# Designing a minibinder against an SRPBCC domain protein

The target is an SRPBCC domain-containing protein from Caulobacteraceae.

Target sequence: MAVKIEHRIGIAAPANIIWEVMFDVSAWTQWSAIYAEATGEVRFGGSLALTLALPDHPPRPVKATILDWTPDEAIHWKTKGFLMETTRYLEIEKLAETGCLFSNGEIFSGFGTRYLSRSRLRDLREGYGALGEGLKARAEALWRARADEPALAL

Starting binder sequence: MSEEFEEFVRRLKERHGLEVTDEIVAEVLRNYPGMTYVVVSDEDVEEIVEEFVEEHPDLPEDVREFLRRVRRRDGALAYFMYKLQELLRERARQ

The predicted pose of the binder on its target:
């Protein structure tokens, strides 16, 4: 049995602008709401060192392995716990030139999933929602600033 | 662009004469509130989709069937596509 938590939100910005925000791991501390520390790079086999700071929980270190990534579309990483493995993901679905749906979530697998408490799931749900709101705010602001610049081919 | 979204936009134009522009999509997405799901069973997704369909009995039958068909994998997208259609109809009346 697998448990999935997912937050989806609309972002009025092009996919490449959202990607620019997503891809810069060191800046996650500025907008993600839940990552108090973030280092590492998005590359195949790369590692991320994150500090997860959910509401009402002590911050905890999380070490992650990049599983897959596709520019303008997705970053997936894996974490390991006792009797449990997770796949964390950030995903962009383009619906228009300046409008996307953004999804961020986590898939939990293994025997340990049966012990995920309702309060833990609630806190994860709230945290991933805050991350989605943070990305939306930053990406839409970046797009507004970019749209005021002189037209250049990019 | 998802295959489901492209099909939805095509149906709006072909069956209902509603033209979806990038500007309208961006406006809907700018104001679209975030939704979080914890999916432990297919019933959670079914509940979300059925509640939405029941609140909007004026939807054409083929749109209602489409929304129910995608429920297992993308209930949030189905909800978004209905909100887009609702906005388009309101604007067409103005």
């Amino acid at each position: 049995m697998a448990v999935k938590i997912e937050h989806r939100i609309g972002i009025a910005a092009p996919a490449n602008i959202i990607w620019e925000v997503m891809f810069d791991v060191s800046a996650w501390t500025q907008w993600s709401a839940i990552y108090a520390e973030a280092t590492g790079e998005v590359r195949f086999g790369g590692s991320l060192a994150l500090t997860l700071a959910l509401p009402d929980h002590p911050p905890r270190p999380v070490k992650a392995t990049i599983l897959d990534w596709t520019p303008d579309e997705a970053i997936h990483w894996k974490t390991k716990g006792f009797l449990m493995e997770t796949t964390r993901y950030l995903e962009i679905e383009k619906l228009a030139e300046t409008g996307c749906l953004f999804s961020n979530g986590e898939i939990f697998s293994g025997f340990g999933t049966r012990y995920l408490s309702r309060s833990r799931l609630r806190d994860l749900r709230e945290g991933y929602g805050a991350l989605g709101e943070g990305l939306k705010a930053r990406a839409e602001a970046l797009w507004r600033a970019r749209a005021d610049e002189p037209a250049l081919a990019l | 662009m998802s295959e489901e979204f492209e099909e939805f936009v095509r149906r709006l134009k072909e069956r209902h004469g509603l033209e979806v522009t990038d500007e309208i999509v961006a406006e809907v997405l700018r104001n679209y509130p975030g939704m979080t799901y914890v999916v432990v069973s297919d019933e959670d997704v079914e509940e979300i989709v059925e509640e939405f369909v029941e609140e909007h009995p004026d939807l054409p039958e083929d749109v209602r069937e489409f929304l129910r068909r995608v429920r297992r994998r993308d209930g949030a997208l189905a909800y978004f596509m209905y909100k887009l259609q609702e906005l388009l109809r309101e604007r067409a009346r103005q």

Every structure and every effect on binding here is a computed prediction, not a measurement.

## 1. L29Y+L77F

L29Y+L77F is predicted to diminish binding greatly relative to the starting design, which remains the incumbent. Binder L29, in helix 2, lies against target G10, L95, G99, C100 and L101, and binder L77, in helix 4, also meets L101. Two aromatic rings may overcrowd this shared patch, but the mutant cannot be placed reliably enough to tell.

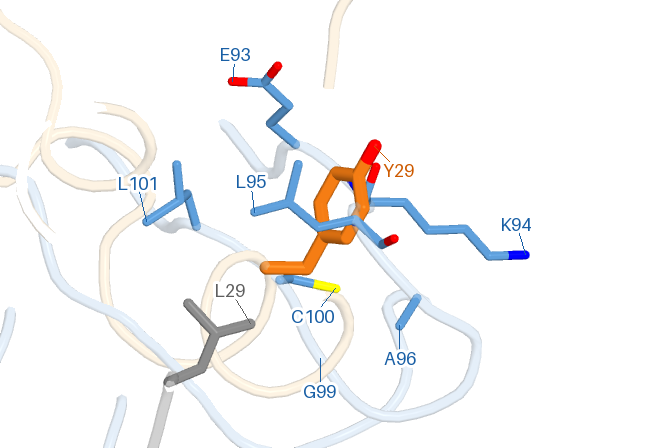
L29Y overlaid on the earlier design's pose, with the old side chain gray, the new one orange and target L95, G99, C100 and L101 among the residues in blue. Dashes in these pictures mark polar contacts in a single prediction; the text counts only contacts that most of the models share.

## 2. L29A+V39Y

With L29A+V39Y, the design is predicted to bind far more tightly and becomes the incumbent. Binder A29 nestles against target G10, I11 and A12, giving up leucine's other packing but keeping the backbone hydrogen bond to target K136. On the binder's strand, Y39 retains its backbone pairing with target K4 and now also rests against that residue.

Elsewhere, binder A26 gains contact with target T98 and binder F80 with target L101, while binder S2 and D22 lose target E93 and A96, respectively. Alanine plausibly lets helix 2 seat better while tyrosine covers the lysine's hydrocarbon stem, though their contributions cannot be separated here.

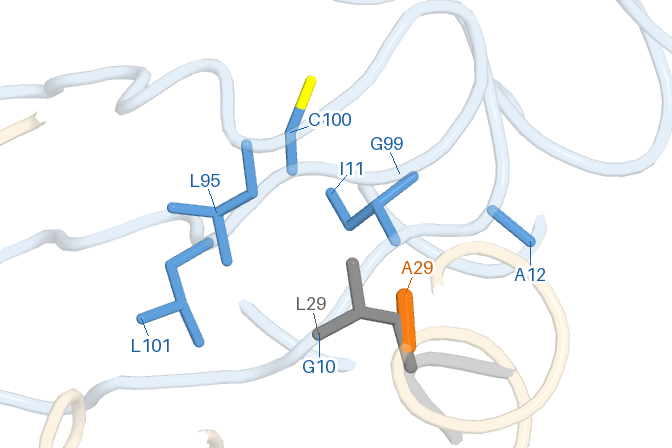
L29A beside target G10, I11, A12, L95 and L101.

## 3. A29Q+A76E

A29Q+A76E is predicted to destabilize the complex severely, so the incumbent stays. Binder A29 sits against target G10, I11 and A12, and binder A76, in helix 4, touches target R8. A glutamate near an arginine looks attractive, but no dependable bound arrangement emerges. One possibility is that glutamine is too long for the space alanine occupies.

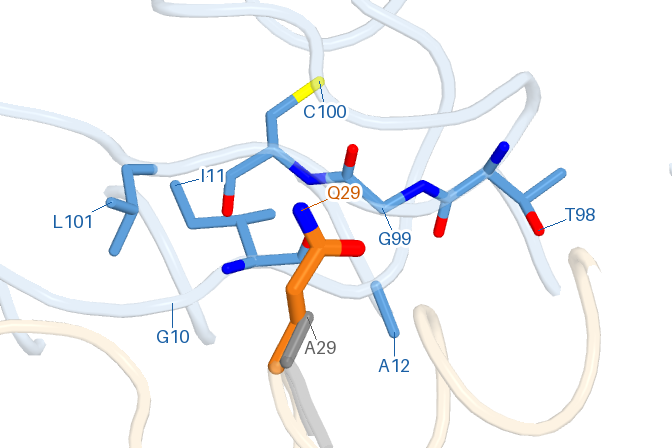
A29Q overlaid on the earlier pose, near target G10, I11, A12 and G99.

## 4. A29N+G34L

The design carrying A29N+G34L is predicted to bind much more weakly and is dropped. Binder G34 is a loop residue that only grazes target H7, R8, I9 and E133. The mutant's placement is uncertain, so the cause is open: asparagine may be too large and polar for binder position 29, or leucine may disfavor a loop shape that glycine allows.

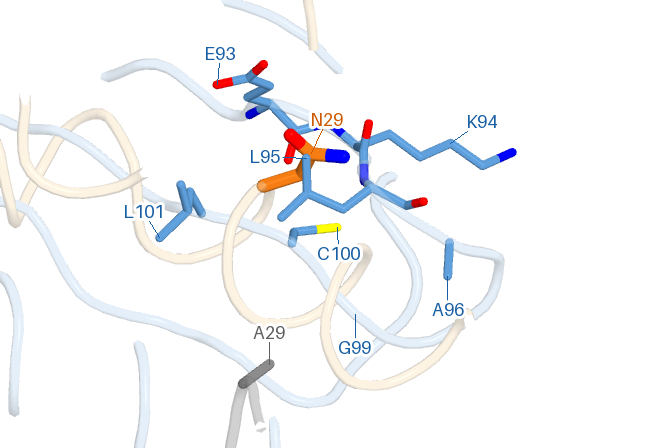
A29N overlaid on the earlier pose, with target L95, A96, G99 and L101.

## 5. D22L+Y39R

D22L+Y39R is predicted to diminish binding sharply, and neither mutation is kept. Binder D22, in helix 2, hydrogen-bonds to the backbone of target E97, which a leucine side chain cannot do. Replacing binder Y39 with arginine would put a positive charge beside target K4. Either could be costly, although there is no trustworthy model of the new contacts.

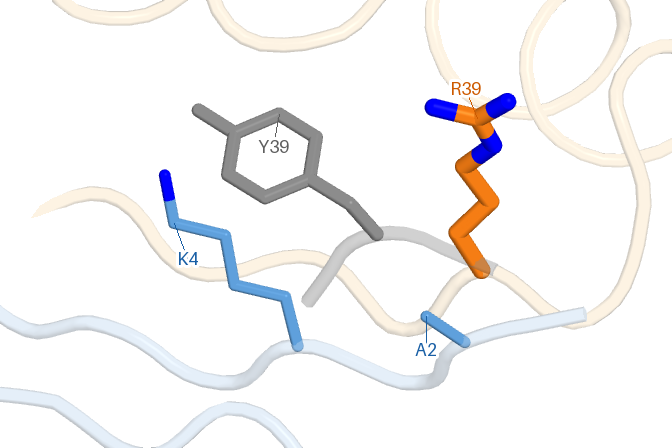
Y39R with target A2 and K4.

## 6. D22Q+D74V

Together, D22Q+D74V are predicted to destabilize the complex greatly, leaving the incumbent in place. Binder Q22 still bonds to the backbone of target E97 and adds contact with target A96. Binder V74, however, only brushes target R8, where the loop aspartate forms a salt bridge.

Binder L77 also loses target L95 and L101, while binder S2 and A29 pick up target E93 and G99. The lost ion pair and hydrophobic packing probably outweigh those gains, even with a negative charge removed from beside target E93.

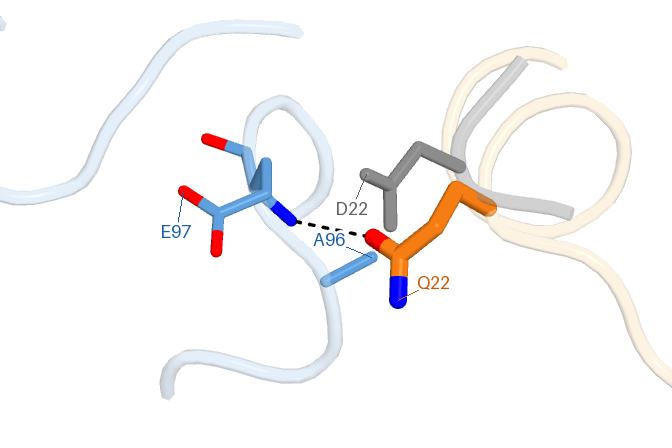
D22Q next to target A96 and E97.

## 7. G34L+F80V

G34L+F80V yields a design predicted to bind far more weakly, and it is set aside. Binder F80, in helix 4, covers target L95 and L101, and the shorter valine may fail to reach them. No reliable complex is available to check this. G34L has now appeared in two large predicted losses, which casts suspicion on it without isolating it.

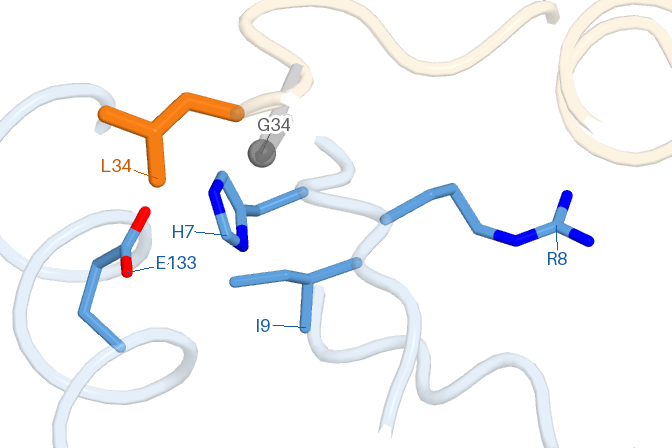
G34L overlaid on the earlier pose, among target H7, R8, I9 and E133.

## 8. F5D+Y32F

F5D+Y32F is predicted to diminish binding heavily, so the incumbent holds. Binder F32 keeps the loop tyrosine's contacts with target I9, G10 and L101. In helix 1, binder F5 rests on target L95, whereas D5 finds no lasting partner. Trading a hydrophobic ring for a charge beside leucine is the likelier source of trouble.

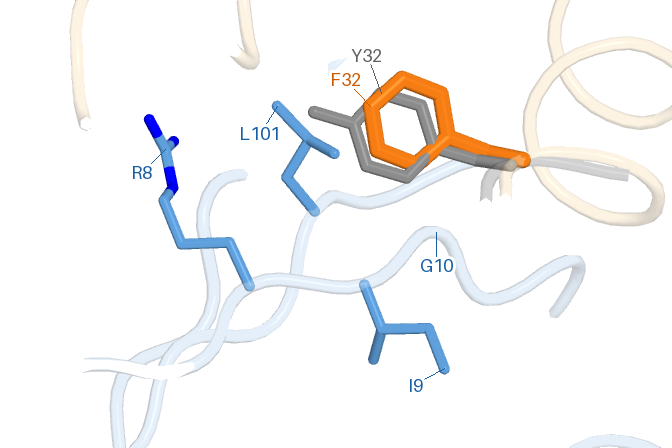
Y32F alongside target R8, I9, G10 and L101.

## 9. F5D+A76Y

The pair F5D+A76Y is predicted to destabilize the complex strongly and is not carried forward. Binder D5 again gives up target L95 and now sits near the like charge of target E93. Binder Y76 reaches beyond target R8 to I9 and L101, and binder V25 gains target G99, but binder R73 approaches the positive target K4. Since this design and the previous one share F5D, that mutation may be masking whatever the tyrosine contributes.

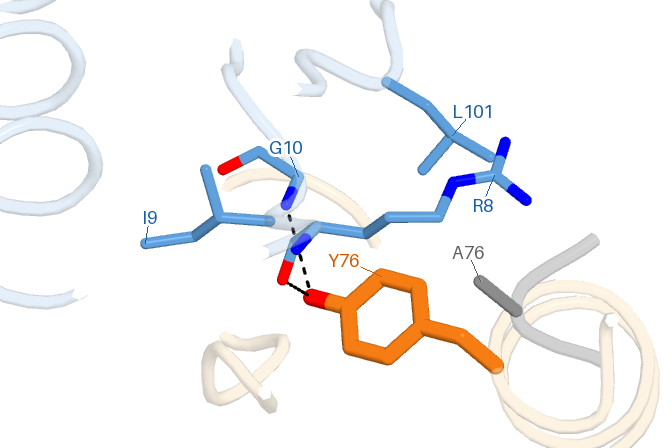
A76Y with target R8, I9, G10 and L101.

## 10. E7A+Y39V

With E7A+Y39V, the design is predicted to bind more weakly, and the incumbent is retained. Binder position 7 has no persistent target contact as either residue. Binder V39 preserves the backbone hydrogen bond with target K4 but loses the packing that tyrosine supplies. This suggests that the side chain adds something to strand pairing, although an indirect effect of E7A remains possible.

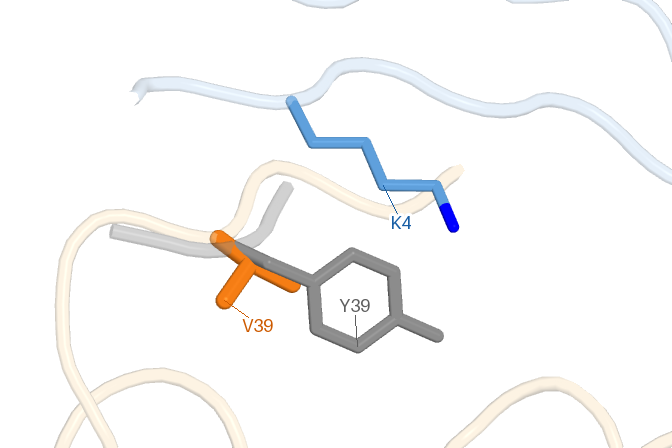
Y39V beside target K4.

## 11. D22P+Y39V+L77R

D22P+Y39V+L77R is predicted to diminish binding drastically and is discarded. Its bound position is unresolved, but each mutation has a plausible cost. Proline lacks the carboxylate that binder D22 offers the backbone of target E97, and valine offers target K4 less surface. Arginine brings a charge to where binder L77 meets the hydrophobic target L95 and L101.

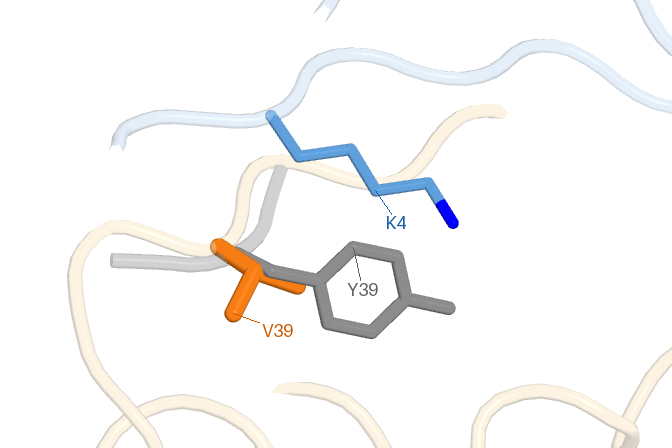
Y39V shown with target K4.

## 12. A26L+S41L

The A26L+S41L design is predicted to bind much more weakly, so nothing changes in the incumbent. Binder A26 touches target T98 from the same face of helix 2 as binder A29, while binder S41, just past the strand, has no stable partner. Leucine may hold that helix away from the target, but without a credible placement neither mutation can be blamed alone.

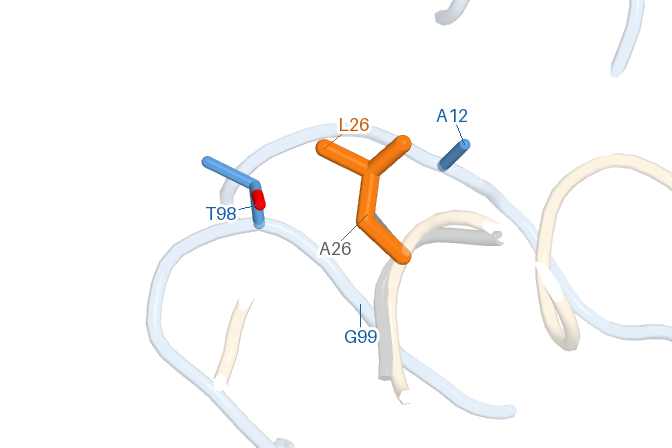
A26L near target A12, T98 and G99.

## 13. S2N+Y32I+A76Y

S2N+Y32I+A76Y is predicted to boost binding, and all three mutations enter the incumbent. Binder N2 hydrogen-bonds to target E93, which serine hardly reaches. Binder I32 largely withdraws from target I9, G10 and L101. Meanwhile, binder Y76 lies across target R8, I9 and L101 and hydrogen-bonds to the backbone of target G10.

One tyrosine appears to take over the patch that another vacates. Unlike design 9, this design also keeps binder F5, so either that ring or the freed space could help explain the different result.

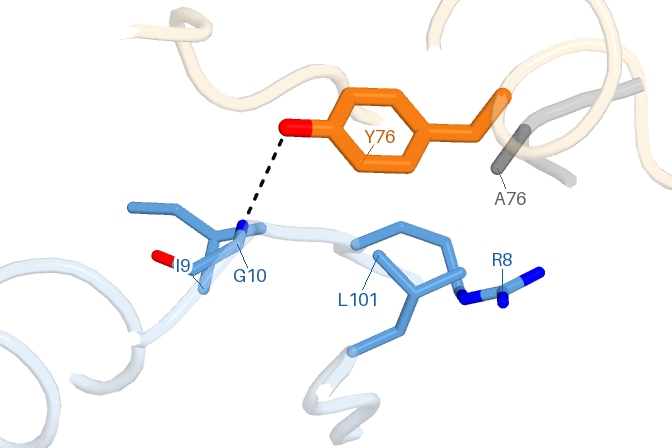
A76Y among target R8, I9, G10 and L101.

## 14. E4D+M35R

Adding E4D+M35R is predicted to stabilize the complex, giving a new incumbent. Binder position 4 makes no regular target contact before or after, and binder R35 keeps methionine's backbone pairing with target R8. A new backbone hydrogen bond joins binder S41 to target A2, just beyond the strand's other end. Longer pairing may help, but the contacts at the mutated positions do not explain the gain.

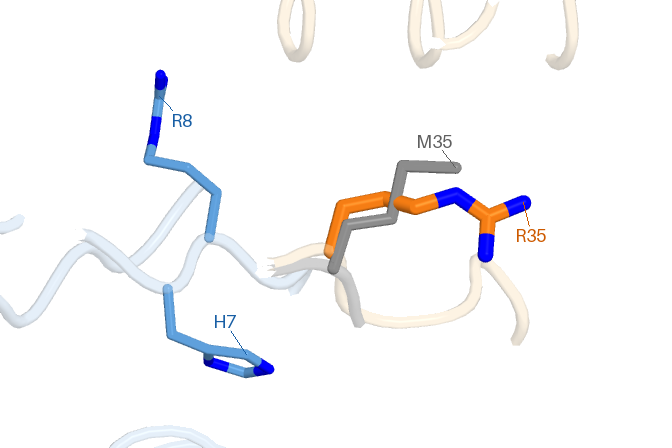
M35R next to target H7 and R8.

## 15. N2S+Y39I

N2S+Y39I is predicted to leave binding about the same, and the incumbent stands. Binder N2 only skims target E93 in the current complex, as does serine, so its earlier hydrogen bond seems dispensable. Binder I39 keeps both backbone pairing and packing with target K4, although binder V38 loses target I5. Position 39 apparently needs no aromatic ring, provided enough nonpolar surface reaches the lysine.

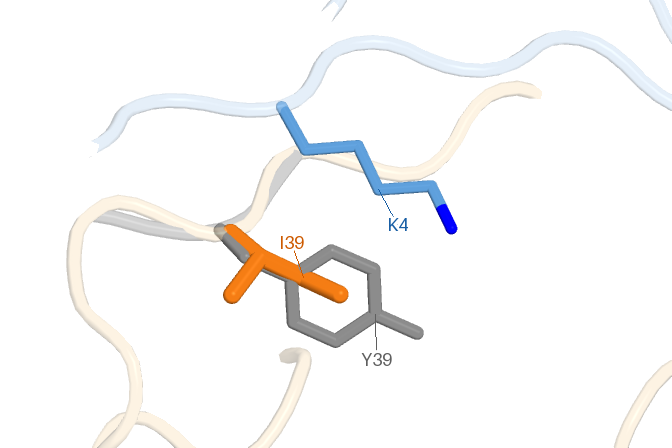
Y39I beside target K4.

## 16. M1R+N31S+R35K

Predicted binding is essentially unchanged by M1R+N31S+R35K, which is not adopted. Binder R1 makes only glancing contact with target K94, and binder position 31 stays out of the interface. Binder K35 preserves the backbone bond to target R8, suggesting that either long basic residue serves. Binder D22 loses its bond to target E97, and binder V38 its contact with target I5, at no evident net cost.

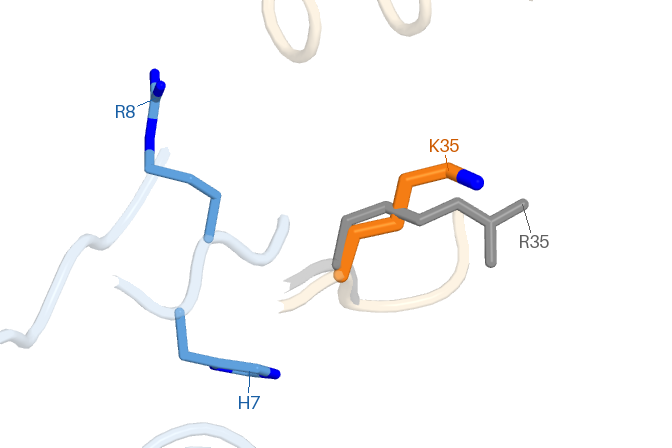
R35K with target H7 and R8.

## 17. I24E+H56I

The I24E+H56I design is predicted to bind about as tightly as the incumbent and does not replace it. Neither binder position, 24 in helix 2 or 56 in a loop, engages the target consistently. Binder D22 and V25 gain contacts with target T98 and G99, while binder V38 loses target I5. These shifts seem either minor or mutually offsetting.

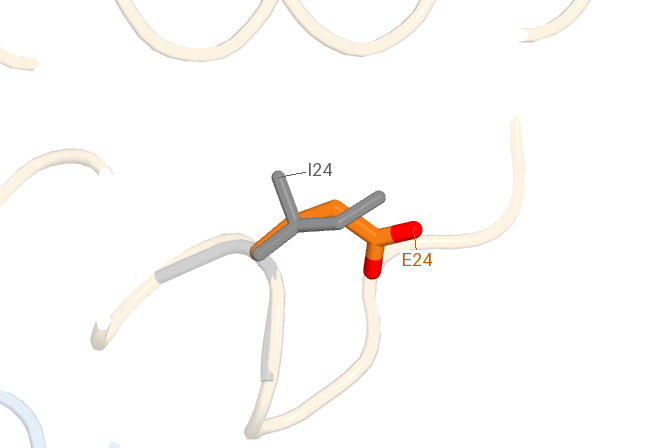
I24E, with no target residue near enough to be drawn.

## What the predictions favor

The best design overall is design 14, which is predicted to bind far more tightly than the start. It carries S2N+E4D+L29A+Y32I+M35R+V39Y+A76Y.

Final binder sequence: MNEDFEEFVRRLKERHGLEVTDEIVAEVARNIPGRTYVYVSDEDVEEIVEEFVEEHPDLPEDVREFLRRVRRRDGYLAYFMYKLQELLRERARQ

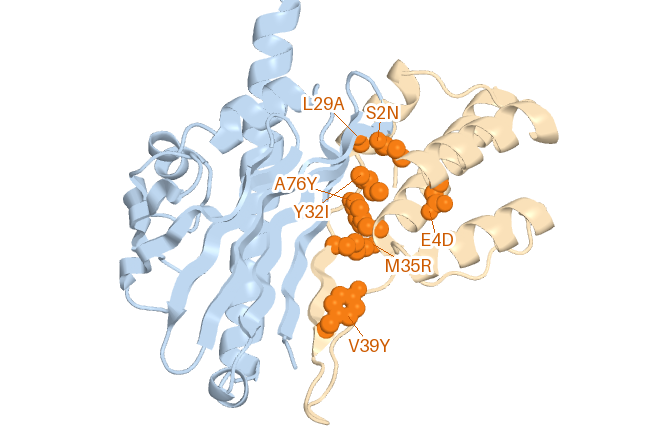
The whole final complex, with the target pale blue, the binder pale orange and side chains that differ from the start as orange spheres.

Because every design changes several residues, preferences at single positions are inferences. The predictions favor a binder strand paired with the target's N-terminal stretch, with binder R35, Y37, Y39 and S41 bonding backbone to backbone with target R8, E6, K4 and A2. Binder position 39 does best with tyrosine or isoleucine against the lysine, and position 35 accepts arginine or lysine.

Beside the strand, the models favor hydrophobic binder residues F5, L77 and F80 over the target's L95 and L101 patch. They also favor tyrosine at binder position 76, reaching target I9 and G10, in combination with isoleucine at 32. Helix 2 fits best with small side chains at 26 and 29. Acidic binder residues complete the interface: D74 pairs with target R8, the untested E46 with target R118, and D22 makes an apparently less essential bond to the backbone of target E97.

In the binder, the predictions argue against bulk at 26, 29 or 34, charge at 5 or 77, a shorter side chain at 80, valine or arginine at 39, and loss of the acid at 74.